The target is an addiction module antidote protein from Burkholderiales.

Target sequence: MKHTDWLNNKLKDDNFAAQYLTQAAQDLEPAVFIAALRHVVDARGGLAKVADVGNLSKASLYKAIPHSGQGNPTARTMFAALRASGLNLTFSAATQ

Starting nanobody, numbered sequentially along the chain: EVQLVESGGGLVQAGGSLRLSCVASGITNSELSMAWYRQPPGNERDWVATIILGKTYYADSVKGRFTVSRDNAKNTLYLQMNSLEPEDTATYYCWDILRDIWGQGTLVTVSS

This is the structural model for those sequences.
């Protein structure tokens, strides 16, 4: 089994995908979250679906949410990726 | 720069045991989410085991023989391999799932 096949299959599960992004968002490095978001997108419809949902170009998405995490997506892009992936954003208070 | 270094490979007789280590450097206060893969000589890289989100997962071929564990204080992932068989001969790699980086590998040879 190729390394991405295992992860891709797990990320199709709604609860796993949500927990995966939540853990990635706790990392101090933003690139960790951006890379995690790209993996979720790839498992749940790809950049084509994000482009359709967000009325965005695929070229801009490729640069904004690369596998390396070395992108700087706008909030609009992030919300489009989350909606295309069937995920909601929620907040909780930080503890110390 | 984040790097992964595997170690602990070597030559062992069938039925023996080895413990592999994967040391992560350049990582700050993040919980490791890691996997082990192996590439037998002349074959494709195969999944072995994963520890992620507080759970462990194993390929059927290694269940009951291999155990993944980690030491957060040392940023080190371990693979304990027991009851080794010649079919376990491979180069073993660790993978940092959240950062999508691989180590260089450590060779395990199991003789009959």
């Amino acid at each position: 089994m190729k390394h991405t096949d295992w992860l891709n299959n797990k990320l199709k599960d709604d609860n796993f995908a949500a927990q995966y992004l939540t853990q990635a968002a706790q990392d101090l490095e933003p690139a960790v979250f951006i890379a995690a978001l790209r993996h979720v997108v790839d498992a749940r419809g790809g950049l084509a679906k994000v482009a359709d949902v967000g009325n965005l170009s695929k070229a801009s998405l490729y640069k904004a949410i690369p596998h390396s995490g070395q992108g700087n997506p706008t909030a609009r892009t992030m919300f489009a990726a989350l909606r295309a992936s069937g995920l909601n954003l929620t907040f909780s208070a930080a503890t110390q | 720069e984040v790097q992964l270094v595997e170690s602990g490979g070597g030559l062992v007789q069938a039925g023996g045991s080895l413990r592999l280590s994967c040391v992560a450097s350049g990582i700050t206060n993040s919980e490791l989410s890691m996997a082990w893969y192996r590439q037998p000589p002349g074959n494709e890289r195969d999944w072995v085991a994963t520890i992620i989100l507080g759970k462990t997962y194993y390929a059927d071929s290694v269940k009951g023989r291999f155990t993944v564990s980690r030491d957060n204080a040392k940023n080190t992932l371990y693979l304990q391999m027991n009851s080794l068989e010649p079919e376990d001969t491979a180069t073993y790699y660790c993978w940092d799932i959240l950062r999508d980086i691989w180590g260089q590998g450590t060779l395990v040879t199991v003789s009959s």

All structures and binding effects described here come from computation, and none is an experimental observation.

## Mutant 1: I52T

The starting design serves as the first reference. Its I52, in CDR2, packs against the target's aromatic F16 and Y20. The mutation I52T is predicted to be harmless. Threonine keeps the contact with F16 and gives up Y20, which suggests that this design depends little on the longer reach of isoleucine. With no gain, the reference stays as it is.

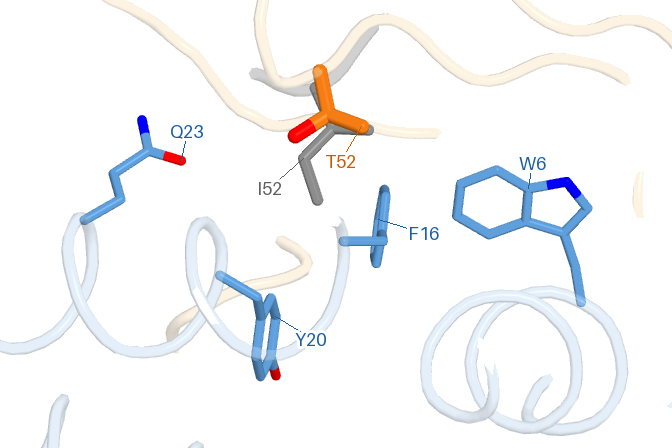
I52T is shown with target W6, F16, Y20 and Q23, with the old side chain gray, the new one orange and the target's residues blue. Here and below, any dashes link polar atoms that lie close in one sampled model; the description keeps to bonds found in a majority of the models.

## Mutant 2: S30H/I52E/L53V

In the reference, S30 of CDR1 hydrogen-bonds to target D27, I52 rests on target F16 and Y20, and L53 lies against target F16, Q19 and Q23. The triple mutant is a poorer predicted binder and is set aside. It cannot be placed reliably on the target. A charged glutamate beside aromatic rings is a plausible cause, but the other mutations may contribute.

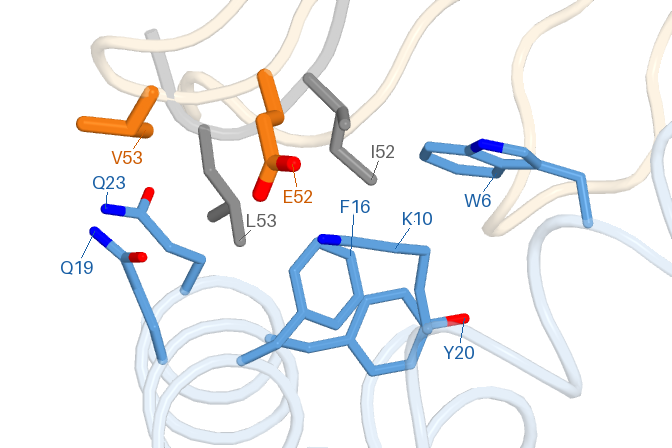
I52E and L53V appear with target F16, Q19, Y20 and Q23.

## Mutant 3: I52L/L98F

Both mutations exchange one hydrophobic side chain for another. I52 touches target F16 and Y20, while L98, in CDR3, touches target Y20 and Q23. Predicted binding is essentially unchanged, and neither mutation is kept. L52 trades Y20 for target W6, and F98 extends to target A24, V32 and A36. The wider footprint brings no net benefit, although opposing effects of the two mutations could cancel.

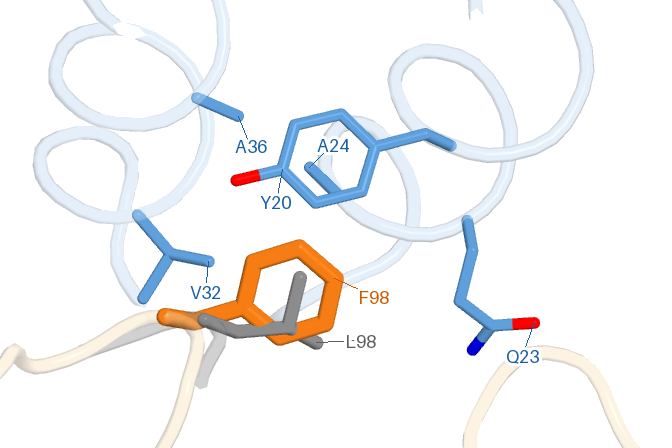
L98F is drawn among target Y20, Q23, A24, V32 and A36.

## Mutant 4: S30K/D100T

S30K replaces the serine bonded to target D27, and D100T alters a CDR3 residue with no stable target contact. Together they are predicted to be harmless, and the reference is retained. K30 finds no lasting partner despite its positive charge, and T100 only grazes target H39. The hydrogen bond from S30 therefore appears dispensable.

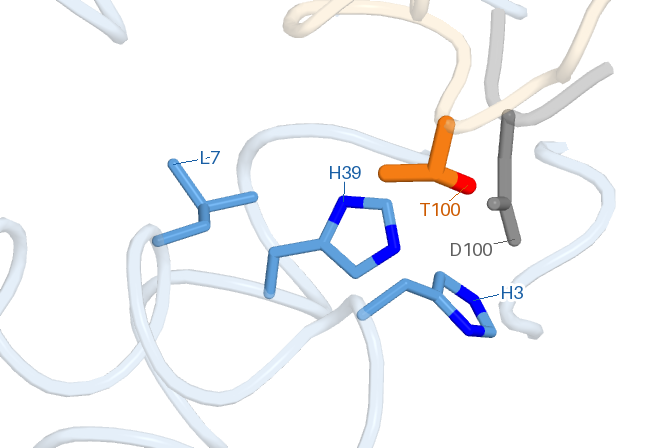
D100T is shown near target H3, L7 and H39.

## Mutant 5: L53Y/L98S/R99I

The binder's L53 packs against target F16, Q19 and Q23, its L98 against target Y20 and Q23, and its R99 forms a salt bridge with target D27. Changing all three is predicted to be harmful, so the mutant is dropped. No dependable binding mode emerges. Losing both a hydrophobic side chain and a charge pair from CDR3 could account for this, as could the bulk of Y53.

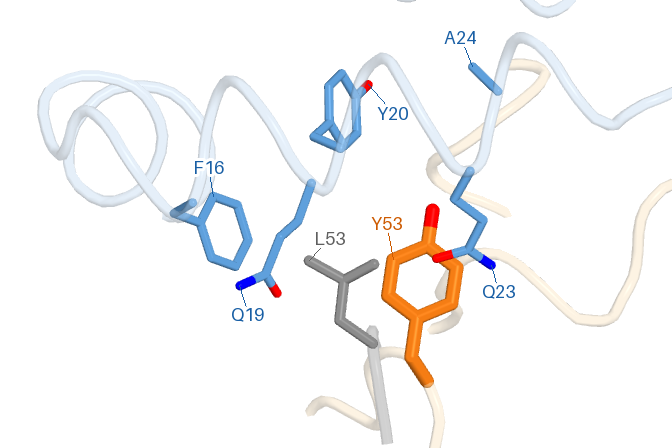
L53Y, overlaid on the reference pose, is shown with target F16, Q19, Y20 and Q23.

## Mutant 6: I97L/L98V/R99Q

These mutations cover consecutive CDR3 residues: I97 on target L7, L98 on target Y20 and Q23, and R99 paired with target D27. The result is a poorer predicted binder, which is not kept. Its placement on the target is again uncertain. Like mutant 5, it shortens residue 98 and removes the charge at 99, suggesting that at least one of these features matters.

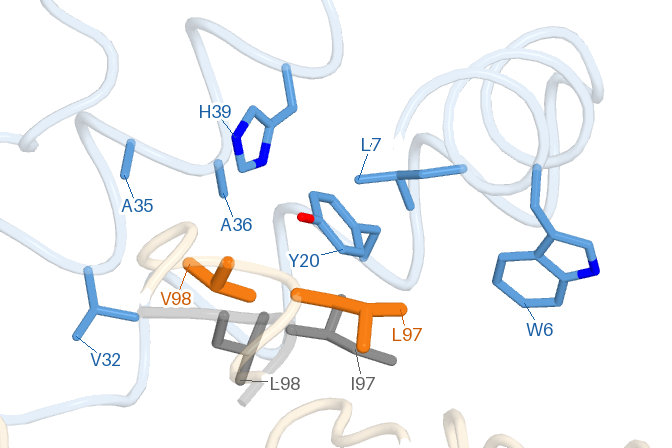
L98V and I97L are drawn with target L7, Y20, V32 and A36.

## Mutant 7: I52L/L53R/I97L

In CDR2, I52 contacts target F16 and Y20, and L53 contacts target F16, Q19 and Q23; in CDR3, I97 contacts target L7. This combination is a far better predicted binder and becomes the reference.

L52 now spans target F16, Q19, Y20 and Q23. R53 hydrogen-bonds to target Q19 and Q26 while packing along Q19, T22 and Q23. L97 packs on target Y20 and bonds to it through its own backbone, and the binder's D100 gains a hydrogen bond to target H3. Arginine plausibly suits the polar face of this helix, since its stem can pack while its tip donates hydrogen bonds. The gain cannot, however, be assigned to a single mutation.

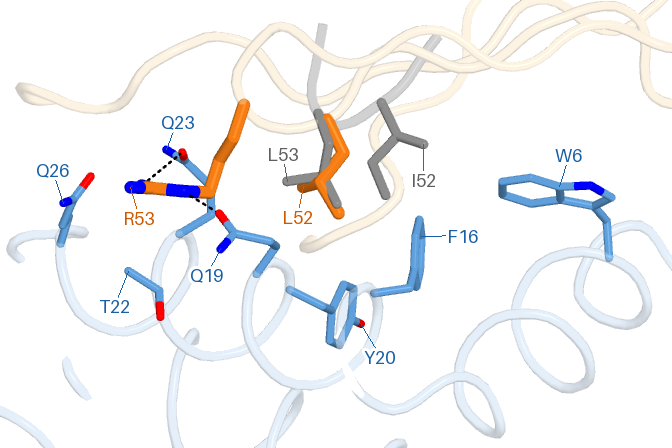
L53R and I52L are shown against target F16, Q19, Y20, T22, Q23 and Q26.

## Mutant 8: T50V/L98Y

The binder's T50, in CDR2, lies on target W6, and L98 now contacts target Y20, Q23, A24 and V32. The pair of mutations is predicted to be harmful and is discarded. V50 still touches W6. Y98 adds target A36 and a hydrogen bond to the backbone of Y20, and the binder's T28 gains a bond to target D27. These contacts do not explain the decline.

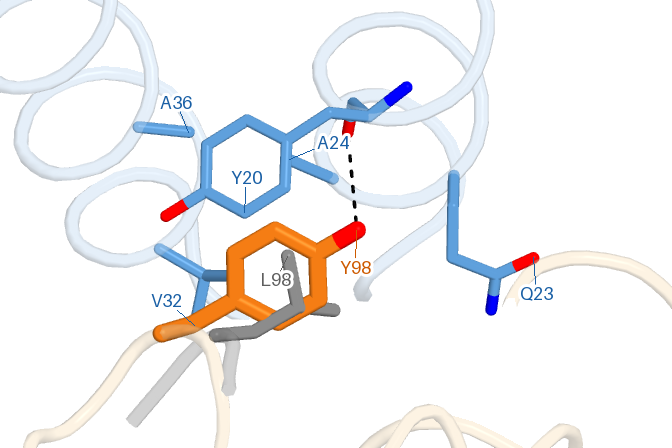
L98Y appears among target Y20, Q23, A24, V32 and A36.

## Mutant 9: L52V

L52 sits against target F16, Q19, Y20 and Q23. Valine here makes a much poorer predicted binder, and leucine stays. V52 retains F16 and Q19 but falls short of Y20 and Q23. Because the similarly sized threonine was tolerated in the starting design, the need for length seems specific to the arrangement established by mutant 7.

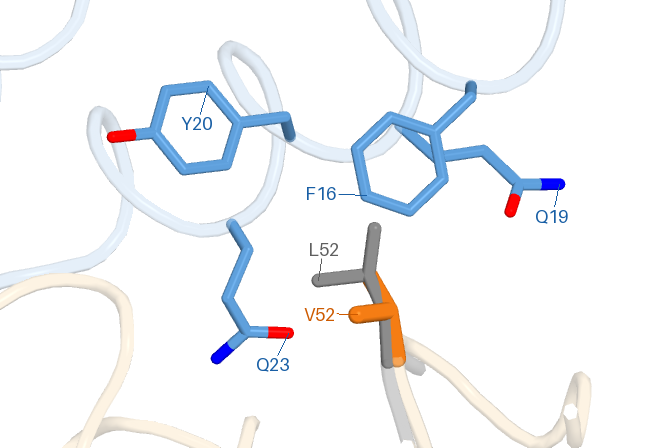
L52V is drawn beside target F16, Q19, Y20 and Q23.

## Mutant 10: S33P

The CDR1 residue S33 hydrogen-bonded to target Q23 in the starting design but only brushes it in the reference. S33P is predicted to be helpful and is carried into a new reference. The proline ring packs against Q23. It probably turns a marginal contact into a useful one, and its restricted backbone may also steady the loop.

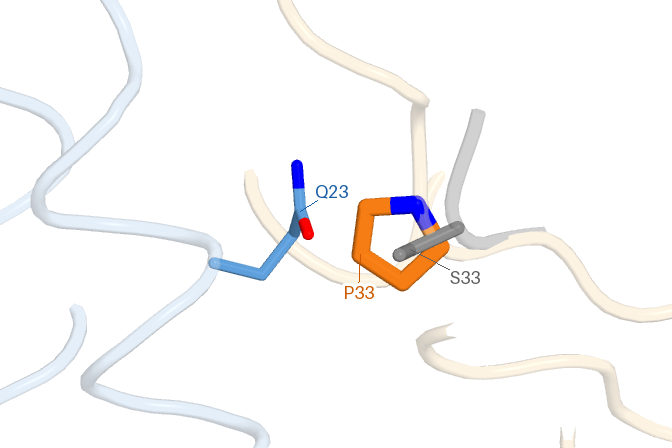
S33P is shown with target Q23.

## Mutant 11: Y57R

Y57, in CDR2, packs against target W6, K10 and F16. Its replacement by arginine is predicted to be very harmful and is rejected. The mutant has no well-defined position on the target. A likely reason is that arginine removes a ring from between aromatic neighbors and brings a positive charge close to K10.

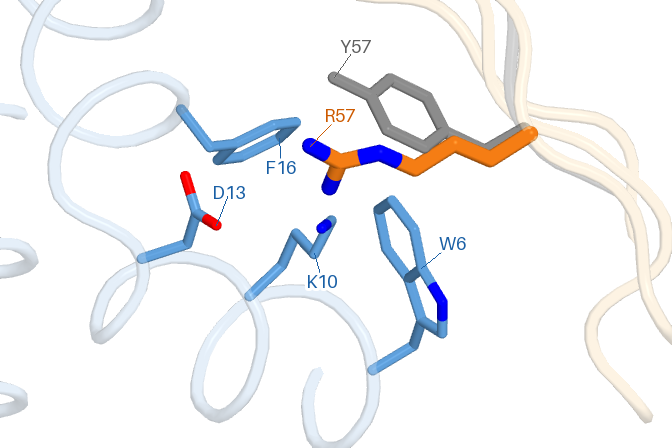
Y57R, superimposed on the reference pose, appears with target W6, K10, D13 and F16.

## Mutant 12: Y57G

Y57G removes the side chain that covers target W6, K10 and F16. The mutant is a poorer predicted binder, so tyrosine remains. G57 scarcely reaches W6, and the binder shifts. In CDR1, T28 leaves target L28, P33 leaves target Q23 and E31 loses its backbone bond to Q23, while E31 and L32 find new packing around Q23. The ring thus appears to help position the whole binder. The milder loss than with arginine is consistent with an added penalty for positive charge.

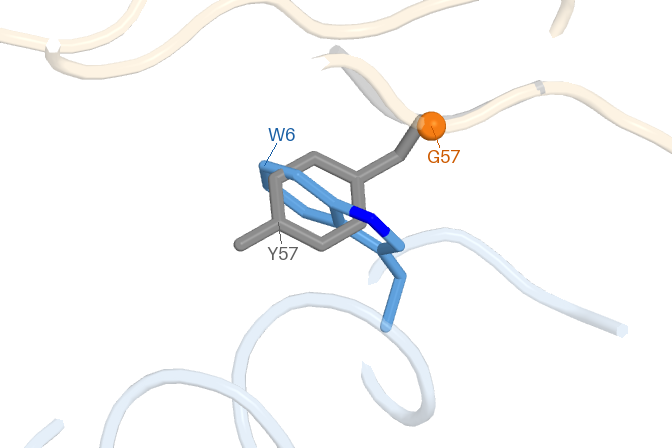
Y57G is shown near target W6, with the old binder laid onto the new pose.

## Mutant 13: E31R/L52Y

The backbone of the binder's E31 hydrogen-bonds to target Q23, and L52 lies against target F16, Q19, Y20 and Q23. The double mutation is predicted to be strongly harmful and is not adopted. R31 bonds to target Q23 and Q26, but Y52 touches only F16 and Y20. Although L32, L97 and L98 of the binder gain packing, T28, P33 and R53 lose their packing on target L28, Q23 and T22, respectively. Tyrosine may be too bulky here, though its effect cannot be separated from that of R31.

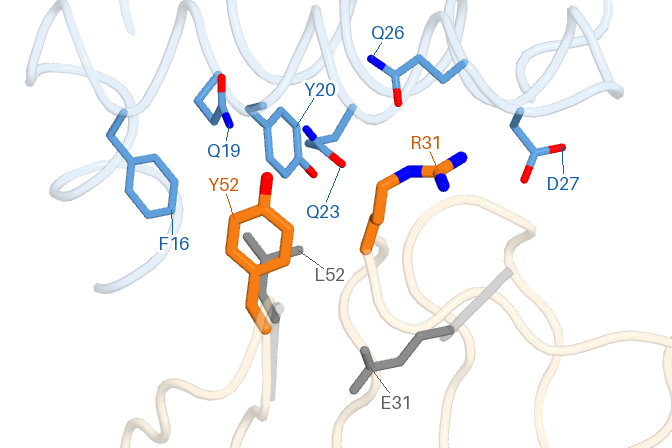
L52Y and E31R are drawn with target F16, Y20, Q23 and Q26, with the old binder laid onto the new pose.

## Mutant 14: L52Q/R99T

Here the leucine against target F16, Q19, Y20 and Q23 is changed together with R99, which pairs with target D27 and packs on target V32. A much poorer predicted binder results, and the reference stands. The model finds no convincing complex. Either a polar amide in the hydrophobic site or the missing salt bridge could be responsible.

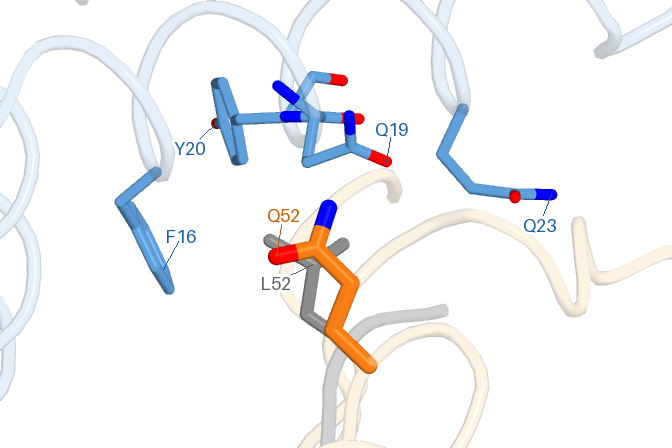
L52Q, placed on the reference pose, is shown with target F16, Q19, Y20 and Q23.

## Mutant 15: L52S

L52S changes only the residue contacting target F16, Q19, Y20 and Q23. It is predicted to be severely harmful and is abandoned. The binder no longer settles into a reliable orientation. Taken with L52V, this suggests that the site now needs a side chain both long and hydrophobic enough to fill it.

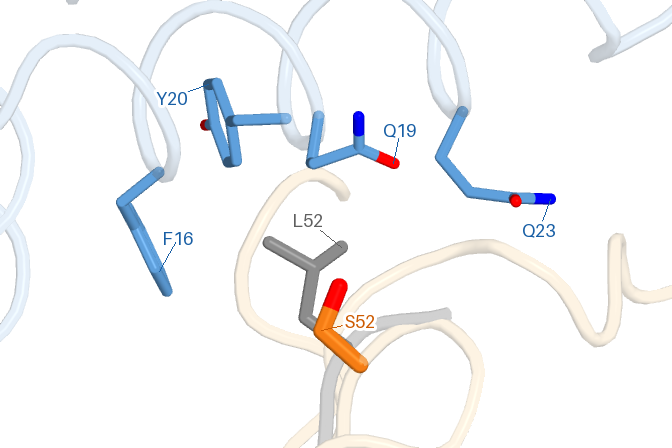
L52S is overlaid on the reference pose beside target F16, Q19, Y20 and Q23.

## Mutant 16: N29S/D100Y

N29, in CDR1, makes only glancing contact with target L28, while D100 hydrogen-bonds to target H3. The double mutant is a better predicted binder and takes over as the reference. S29 bonds to target Q23 and packs on target D27, and the binder's T28 forms a backbone-to-backbone hydrogen bond with target L28. Y100 packs against target T4, L7 and H39. The small serine may let CDR1 approach more closely, while the ring covers surface that aspartate could not; either or both could supply the gain.

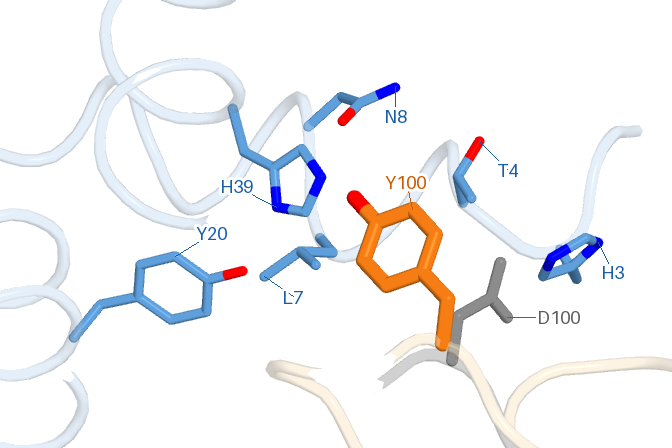
D100Y is shown with target H3, T4, L7 and H39.

## Mutant 17: S29A/L97F

S29 bonds to target Q23 and rests on target D27; L97 packs on target L7 and bonds through its backbone to target Y20. Mutating both is predicted to be highly harmful, and neither change is retained. A29, lacking a hydroxyl, loses Q23 and hardly meets D27. F97 keeps its predecessor's contacts and adds packing on target F16 and Y20. Elsewhere, the binder loses the bonds from T28 to target L28 and from R53 to target Q23, along with the packing of R99 on target V32. The missing hydroxyl or crowding by the ring may loosen this network.

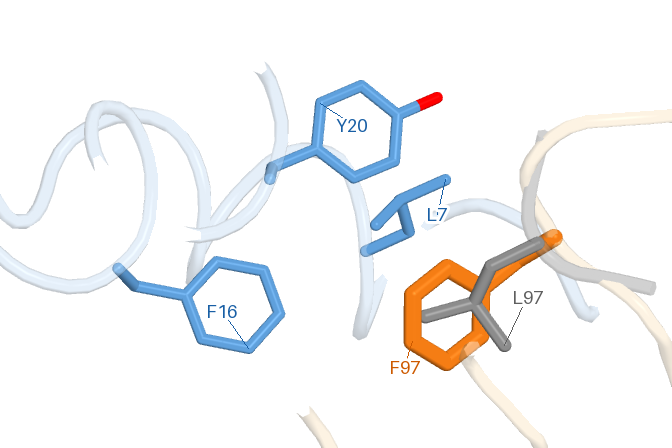
L97F is drawn among target L7, F16 and Y20.

## Mutant 18: R53I

R53 hydrogen-bonds to target Q19, Q23 and Q26 and packs along Q19, T22 and Q23. With isoleucine, the design is a far poorer predicted binder, so arginine is kept. I53 still packs on Q19 and Q23 but makes none of the hydrogen bonds and misses T22. This single mutation supports the inference that the long, polar arginine contributed to the gain in mutant 7.

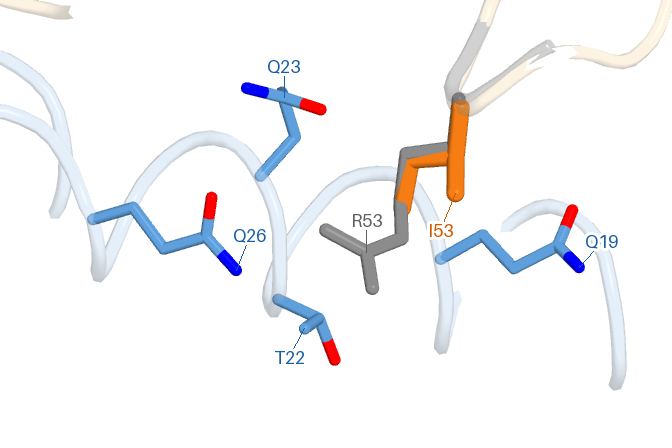
R53I appears with target Q19, T22, Q23 and Q26.

## Mutant 19: T50V/R99V/Y100M

The binder's T50 touches target W6, R99 engages target D27 and V32, and Y100 covers target T4, L7 and H39. The combination is predicted to be very harmful and leaves the reference in place. No trustworthy arrangement of the complex is obtained. Every mutant lacking R99 has behaved this way, which points to the salt bridge, although R99 is never mutated alone.

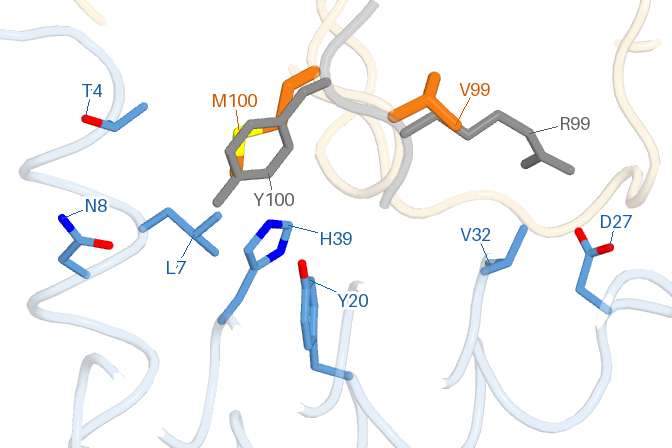
Y100M and R99V are shown with target T4, L7, D27, V32 and H39.

## What the target favors

The best design overall is mutant 16, which carries N29S/S33P/I52L/L53R/I97L/D100Y. It is a far better predicted binder than the starting nanobody, and its interface is modelled with confidence.

Final sequence: EVQLVESGGGLVQAGGSLRLSCVASGITSSELPMAWYRQPPGNERDWVATILRGKTYYADSVKGRFTVSRDNAKNTLYLQMNSLEPEDTATYYCWDLLRYIWGQGTLVTVSS

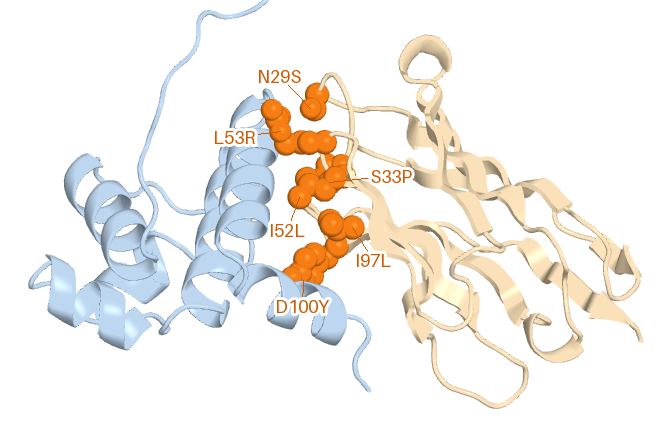
The final complex is shown with the target pale blue, the binder pale orange and the side chains that differ from the start as orange spheres.

The predictions favor close hydrophobic packing on target W6, L7, F16 and Y20, bordered by polar contacts to target Q19, Q23, Q26 and D27. Single mutations give the clearest guidance: leucine at binder position 52 to reach from F16 to Q23, arginine at 53 to bond with the glutamines, tyrosine at 57 to cover W6, K10 and F16, and proline at 33 against Q23.

Combined mutations suggest, less firmly, a small hydrogen-bonding residue at binder position 29, leucines at 97 and 98, arginine at 99 opposite target D27, and an aromatic ring at 100 over target T4, L7 and H39. The framework residues Y37, W47 and W102, never mutated, complete the modelled interface at target H3 and W6.

In this arrangement, the predictions disfavor short or polar residues at binder position 52, a purely hydrophobic residue at 53, loss of the ring at 57 and, probably, loss of the charge at 99. Extra bulk is no dependable route to stronger predicted binding: aromatic residues at 97 or 98 add contacts, yet none of the mutants carrying them improves on its reference.